User: A tyrosine sits among arginines on the head-tail connector protein from Comamonadaceae. What does this site want from a minibinder?

Target: MITSLDLARRYCRASTSDDVLLTLLVEAAEGLAEKFLNRKVFADQVALDAALADGTAGDSPMVANAQFRAAVLEMVSDRYDKRGDQPTPAAMTRAERILWTDRVGLGV

Starting binder: MKEAWRQEMKNAIRSLRKLANFPEIEKQYDTFQIDILLELYYEEAESLRDEARKNDDFDSEDIEAADEYVEEMKRIDKEWKRRRERRERRRAQ

A model of the two together, with the target as the first chain:
Amino acid sequence: MITSLDLARRYCRASTSDDVLLTLLVEAAEGLAEKFLNRKVFADQVALDAALADGTAGDSPMVANAQFRAAVLEMVSDRYDKRGDQPTPAAMTRAERILWTDRVGLGV
Amino acid sequence: MKEAWRQEMKNAIRSLRKLANFPEIEKQYDTFQIDILLELYYEEAESLRDEARKNDDFDSEDIEAADEYVEEMKRIDKEWKRRRERRERRRAQ
Repeated sequence: MITSLDLARRYCRASTSDDVLLTLLVEAAEGLAEKFLNRKVFADQVALDAALADGTAGDSPMVANAQFRAAVLEMVSDRYDKRGDQPTPAAMTRAERILWTDRVGLGV
Repeated sequence: MKEAWRQEMKNAIRSLRKLANFPEIEKQYDTFQIDILLELYYEEAESLRDEARKNDDFDSEDIEAADEYVEEMKRIDKEWKRRRERRERRRAQ
């Protein structure tokens, strides 16, 4: 998990009673963000270096930046507020706009 | 390595300037969310500057740009805090 649970809880104004739900929402949102970016994302350089040594980093790995975490928080808060299965289209569009400049593999 | 860092700097500055348009941003986010987003961008600015200062491959112009970005981030954070305080003062009246 790249985006901290504490950050997600604060952003959603949630209590610790929602921590299991928030963990699931963060993990799902991070998966959606990685799929959109078309690259594996790592919490820090240590994690990326370990994945490179292990041969599991993929073709275009990156270390998470503020834009990645902001996009994840957008999706998590939307689902948390609406208790939905997926982020709304509007929330997805905002998250994708935040991530756009880090996206790879377009047009291949 | 320098090219990726420079692109990351450009992307980060662009994102920060959008966030710093507080009248527009307040239409989309509450004050608590803006606090957290600014915290994320502040940490990124410091990380980018620290990376440039540790690596001999960066020239003085890169280091100066990174230092200027951190100073801009400080100004934006201070302006947000003043804006938030003014709103709290009006609400208390």

Expert: Substitutions in the binder offer clues. Every structure and binding effect here is computed, not measured.

User: Is the binder weaker or stronger with M1S+E51Q?

Expert: Neither Met1 nor Glu51 steadily touches the target. The prediction is stronger, so this becomes the working design. The replacements make no steady contact either, leaving the gain unexplained.

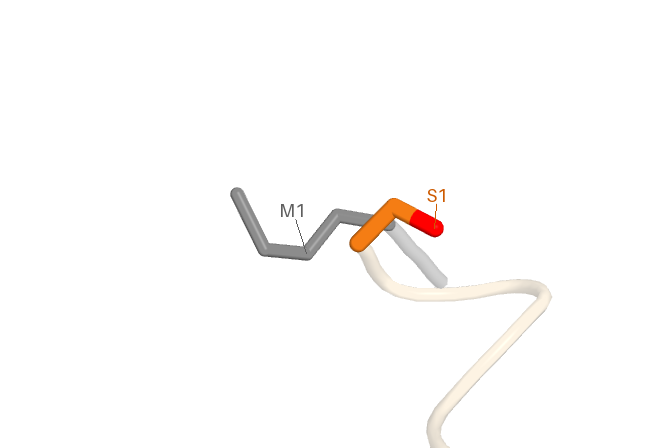
M1S, with no target residue near enough to draw; close-ups show old side chains gray, new ones orange and target residues blue. Dashes in these pictures mark polar contacts in a single prediction; the text goes by what most predictions agree on, which may be fewer bonds.

User: Is binding lower or higher after N11R+L37F?

Expert: Asn11 hydrogen-bonds to target Gln67, Thr101 and Asp102; Leu37 rests against target Tyr11 and Ala70. Predicted binding is lower. Arg11 trades those bonds for a salt bridge to Asp102, while Phe37 keeps leucine's partners. Either may be too bulky.

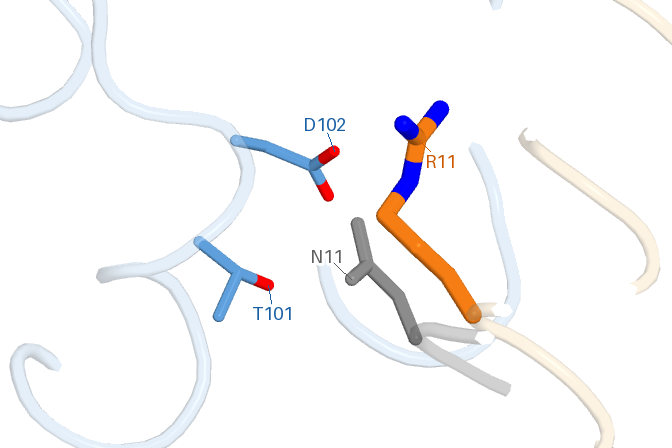
N11R beside target Thr101 and Asp102.

User: Identify the impact of R14M+Y29F.

Expert: Arg14 grazes target Thr101, and Tyr29 hydrogen-bonds to target Glu74. Computed binding strength decreases. Met14 has no steady partner, and Phe29 only brushes target Tyr11 and Glu74. Losing the hydroxyl that bonds to the carboxylate probably contributes.

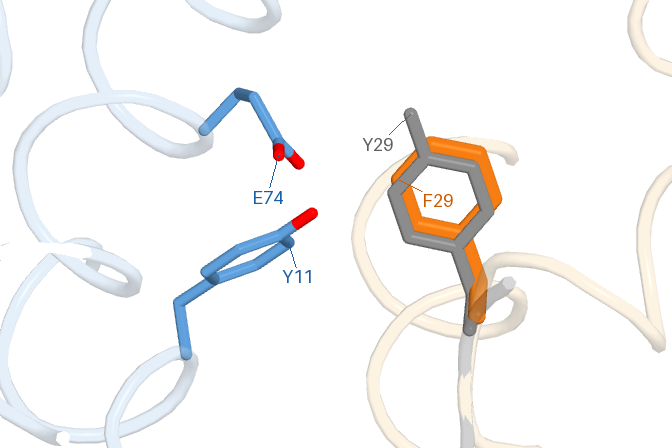
Y29F beside target Tyr11 and Glu74.

User: Weaker or stronger with Q28E?

Expert: Gln28 lies against target Arg94. Predicted binding is about the same, so the working design stays. Glu28 forms a salt bridge with Arg94, perhaps only repaying the cost of shedding water.

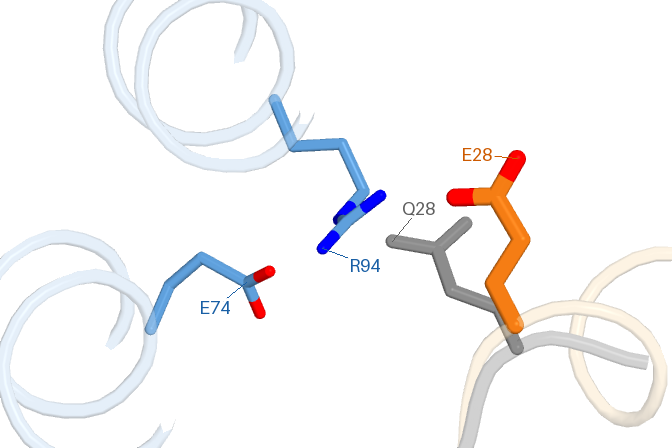
Q28E beside target Glu74 and Arg94.

User: Lower or higher after E39K+L40I?

Expert: Glu39 forms a salt bridge with target Arg10; Leu40 covers target Arg69 and Ala70. Modelled binding is far lower. Lys39 loses the bridge, and Ile40 shifts to target Leu7 and Ala66. A positive charge facing arginine is the likelier problem, though neither substitution is isolated.

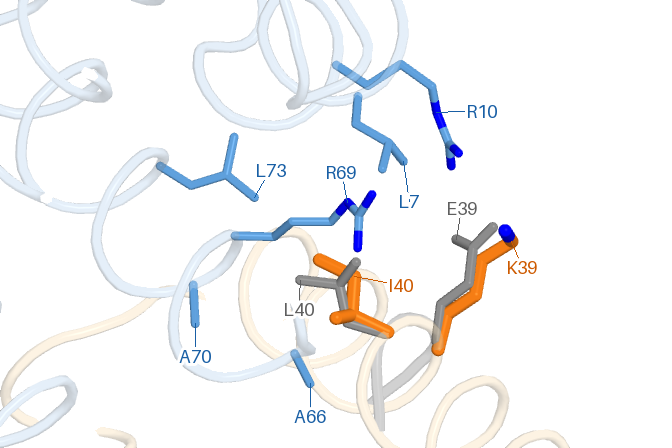
E39K+L40I with target Leu7, Arg10, Ala66, Arg69 and Ala70.

User: What does Q33F+Y41A do to binding strength?

Expert: Gln33 meets target Tyr11, and Tyr41 meets target Ala66 and Gln67. Predicted strength decreases sharply. No reliable bound arrangement emerges, so crowding at 33 and lost packing at 41 are only guesses.

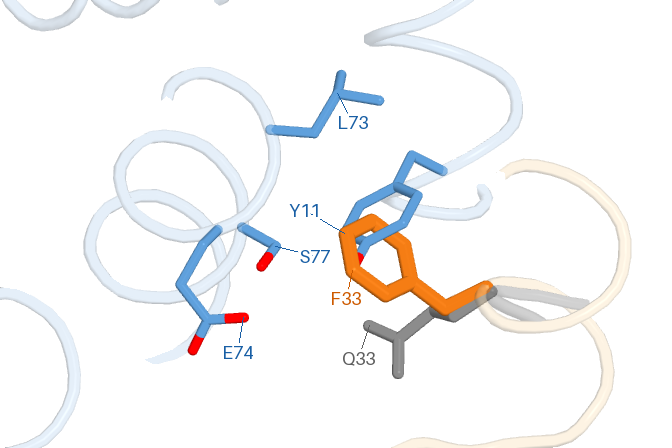
Q33F laid onto the earlier pose, with target Tyr11, Leu73, Glu74 and Ser77.

User: Is the I36V variant weaker or stronger?

Expert: Ile36 sits against target Arg10 and Tyr11. The variant is predicted stronger and becomes the working design. Val36 keeps both partners and adds target Leu7, suggesting that a smaller branched side chain seats better against this helix.

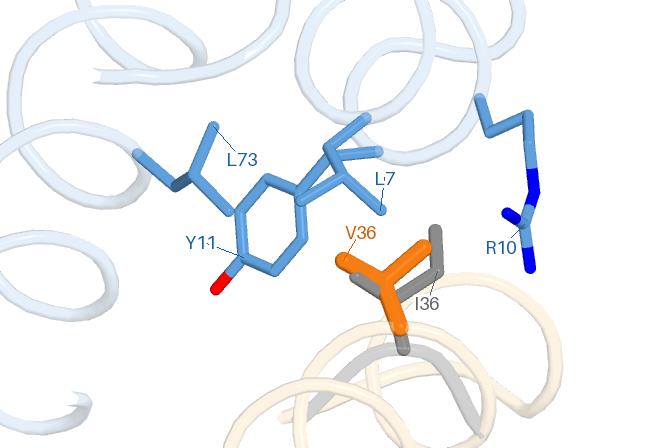
I36V among target Leu7, Arg10, Tyr11 and Leu73.

User: Is binding lower or higher with N11S+Y41F?

Expert: Asn11 hydrogen-bonds to target Thr101 and, through its backbone, Gln67; Tyr41 touches target Ala66. Computed binding is lower. Ser11 bonds only to Gln67, while Phe41 touches Ala66 and Gln67. Serine may be too short to hold Thr101.

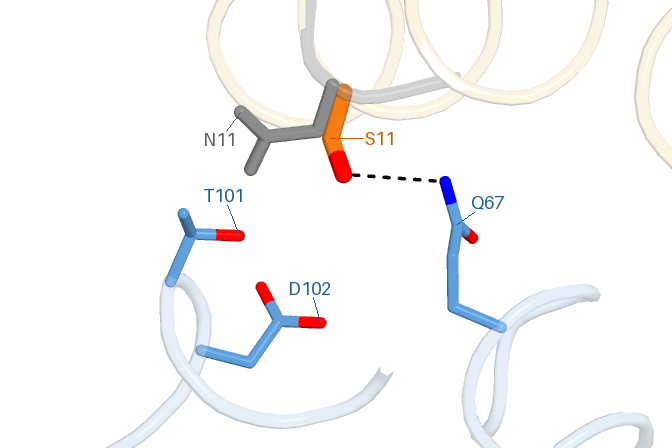
N11S beside target Gln67, Thr101 and Asp102.

User: Identify the effect of S15A+Y29D.

Expert: Ser15 skims target Gln67, and Tyr29 bonds to target Glu74. Predicted strength decreases greatly. Ala15 still skims Gln67, but Asp29 has no lasting contact. A short acid plausibly fails to reach Glu74 and would repel it anyway.

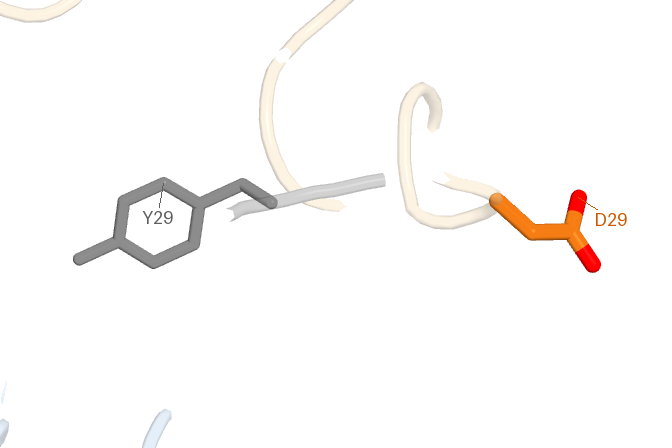
Y29D, with the old binder laid onto the new pose and no target residue near enough to draw.

User: Weaker or stronger with Q28I+L37I?

Expert: Gln28 now grazes target Glu74 and Arg94; Leu37 spans target Tyr11 and Ala70. The prediction is weaker. Ile28 leans on Arg94, but Ile37 loses Ala70. Branching nearer the backbone may fit position 37 less well.

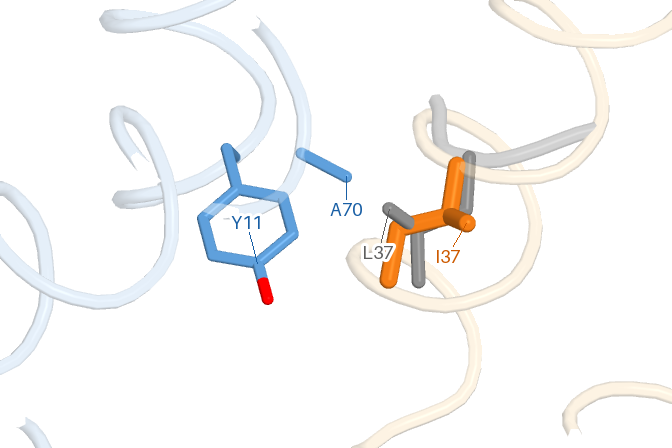
L37I beside target Tyr11 and Ala70.

User: Lower or higher after Y29H+V36T?

Expert: Tyr29 bonds to target Glu74; Val36 contacts target Leu7, Arg10 and Tyr11. Modelled binding is essentially the same, and the pair is not kept. His29 preserves the hydrogen bond, and Thr36 retains Leu7 and Tyr11. Another donor and a valine-like shape apparently suffice.

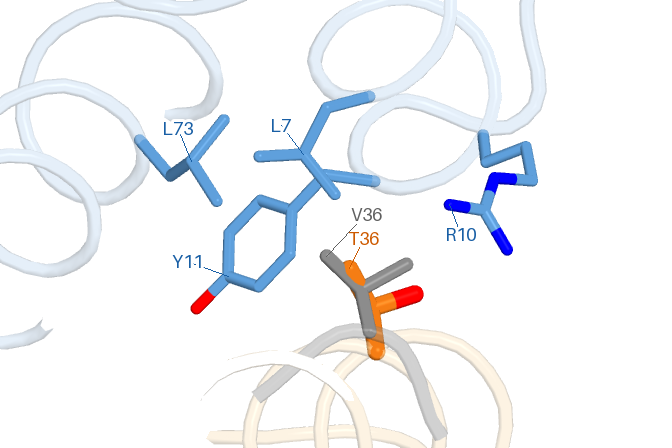
V36T among target Leu7, Arg10, Tyr11 and Leu73.

User: How does F32T+L37F affect binding strength?

Expert: Phe32 lies on target Arg13, and Leu37 on target Tyr11 and Ala70. Computed strength decreases. Thr32 adds a hydrogen bond to Arg13 and Phe37 keeps both neighbors, so contacts don't explain the loss. Both variants containing L37F fare worse, hinting that the ring fits poorly.

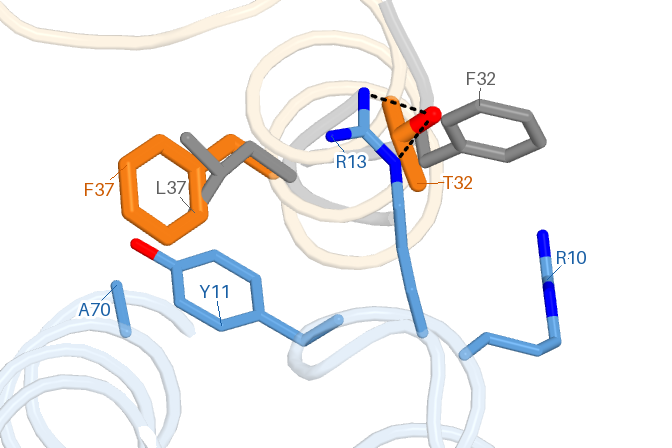
F32T+L37F with target Arg10, Tyr11, Arg13 and Ala70.

User: Weaker or stronger with E8K+Q33D?

Expert: Glu8 brushes target Asn65, and Gln33 rests on target Tyr11. The prediction is far weaker, with no trustworthy placement of the binder. Both variants replacing Gln33 end this way, which implicates that position, although each carries another substitution.

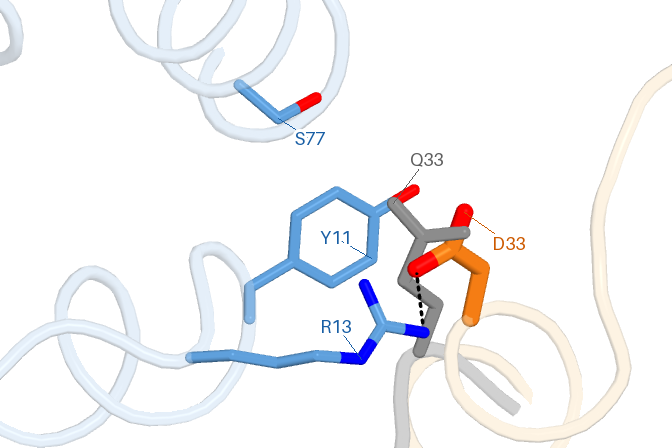
Q33D beside target Tyr11, Arg13 and Ser77.

User: Is binding lower or higher after K18W+F32D?

Expert: Lys18 has no steady partner; Phe32 lies on target Arg13. Predicted binding is higher, and both substitutions join the working design. Asp32 stays against Arg13 and adds a salt bridge, while Trp18 makes no steady contact. Charge pairing is the likelier cause, though it is not isolated.

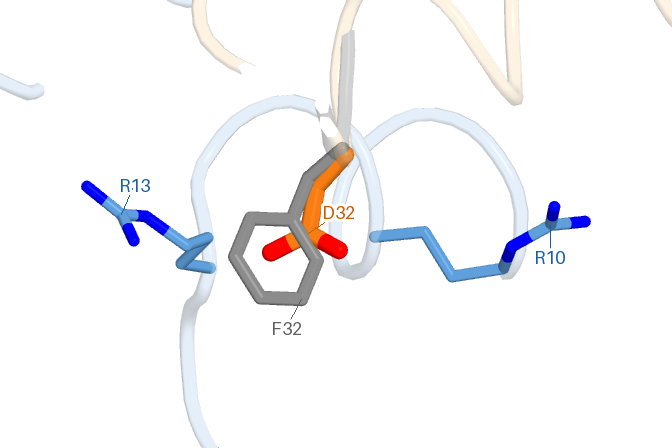
F32D beside target Arg10 and Arg13.

User: Identify the impact of Y41F alone.

Expert: Tyr41 covers target Ala66. Modelled strength is essentially unaffected, so tyrosine stays. Phe41 touches target Ala66 and Gln67, and the hydroxyl seems dispensable. That points toward N11S in the earlier N11S+Y41F loss.

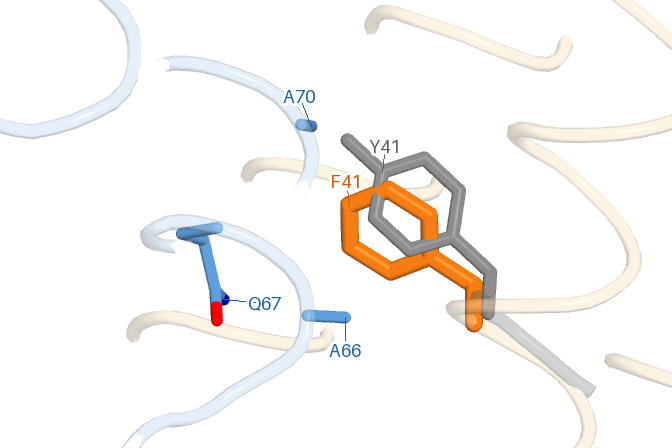
Y41F beside target Ala66, Gln67 and Ala70.

User: Weaker or stronger with N11S+R83E?

Expert: Asn11 bonds to target Thr101; binder Arg83 has no steady target contact. The variant is computed to be weaker. Ser11 merely grazes target Gln67 and Thr101, and Glu83 finds no partner. The lost hydrogen bond again looks responsible.

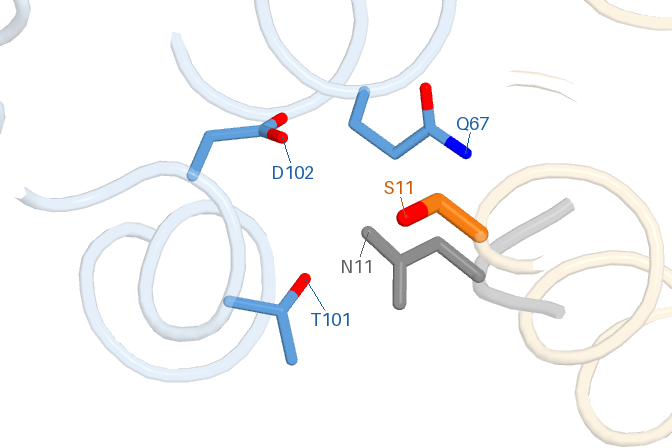
N11S with target Gln67, Thr101 and Asp102.

User: Lower or higher after L40V+E44N?

Expert: Leu40 contacts target Arg69 and Ala70; Glu44 bonds to target Gln67 and the Ala66 backbone. Predicted binding is higher, making this the working design. Val40 meets target Leu7, Ala66 and Arg69. Asn44 keeps the backbone bond and adds target Asn65, while binder Trp18 reaches target Ile98. The shorter pair may let the helix settle more snugly.

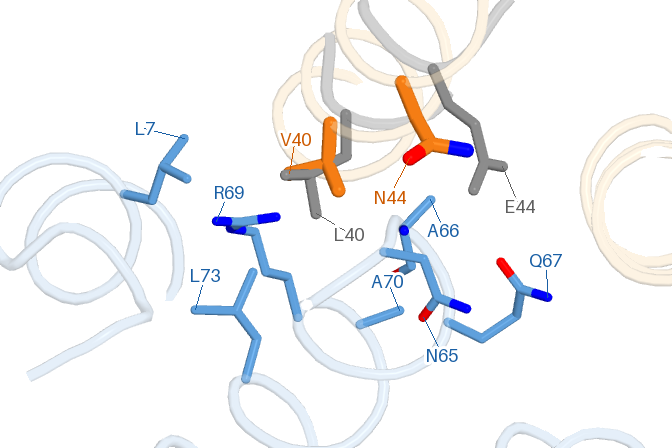
L40V+E44N with target Leu7, Asn65, Ala66, Gln67, Arg69 and Ala70.

User: What is the impact of N11S+S15G?

Expert: Asn11 now bonds to target Asp102 and the Thr101 backbone; Ser15 touches target Gln67. Computed strength decreases. Ser11 bonds to Gln67 and Asp102 but loses Thr101, and Gly15 only skims Gln67. Serine's short reach may again matter, and glycine may loosen the helix.

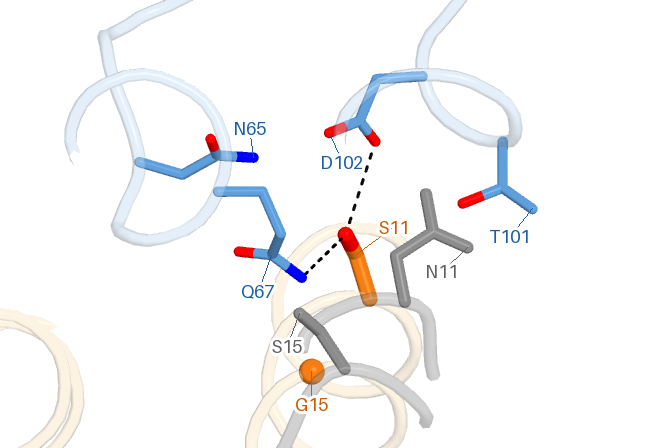
N11S+S15G with target Asn65, Gln67, Thr101 and Asp102.

User: Which design is best overall?

Expert: The one carrying M1S+K18W+F32D+I36V+L40V+E44N+E51Q is predicted to bind far better than the start, with a confidently modelled interface.

Final binder: SKEAWRQEMKNAIRSLRWLANFPEIEKQYDTDQIDVLLEVYYENAESLRDQARKNDDFDSEDIEAADEYVEEMKRIDKEWKRRRERRERRRAQ

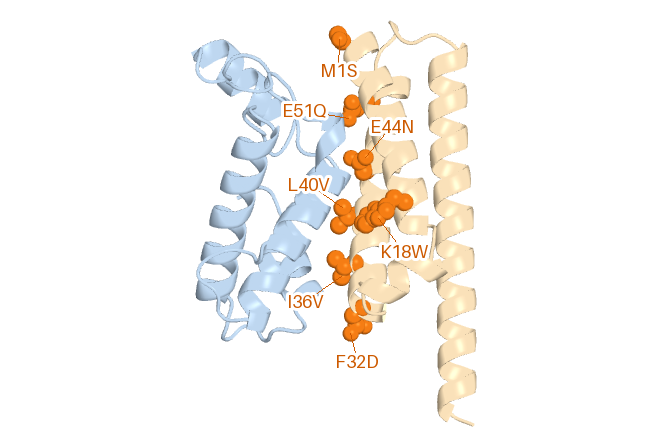
The final complex, target pale blue and binder pale orange, with side chains that differ from the start as orange spheres.

User: So what does this target want?

Expert: The predictions favor an interface carried by the binder's third helix, with compact side chains at 36 and 40 near target Leu7, and leucine at 37 across target Tyr11 and Ala70. They also favor Gln33 against that tyrosine, with an aromatic ring at 41 and asparagine at 44 beside target Ala66.

Around this core, they favor matched polar partners: acids at 32 and 39 for target Arg13 and Arg10, a hydrogen-bond donor at 29 for target Glu74, and asparagine at 11 for target Thr101.

They disfavor variants with serine or arginine at 11, phenylalanine or aspartate at 29 or 33, phenylalanine or isoleucine at 37, lysine at 39, or alanine at 41. Those substitutions all come paired with others, so each one's share remains an inference.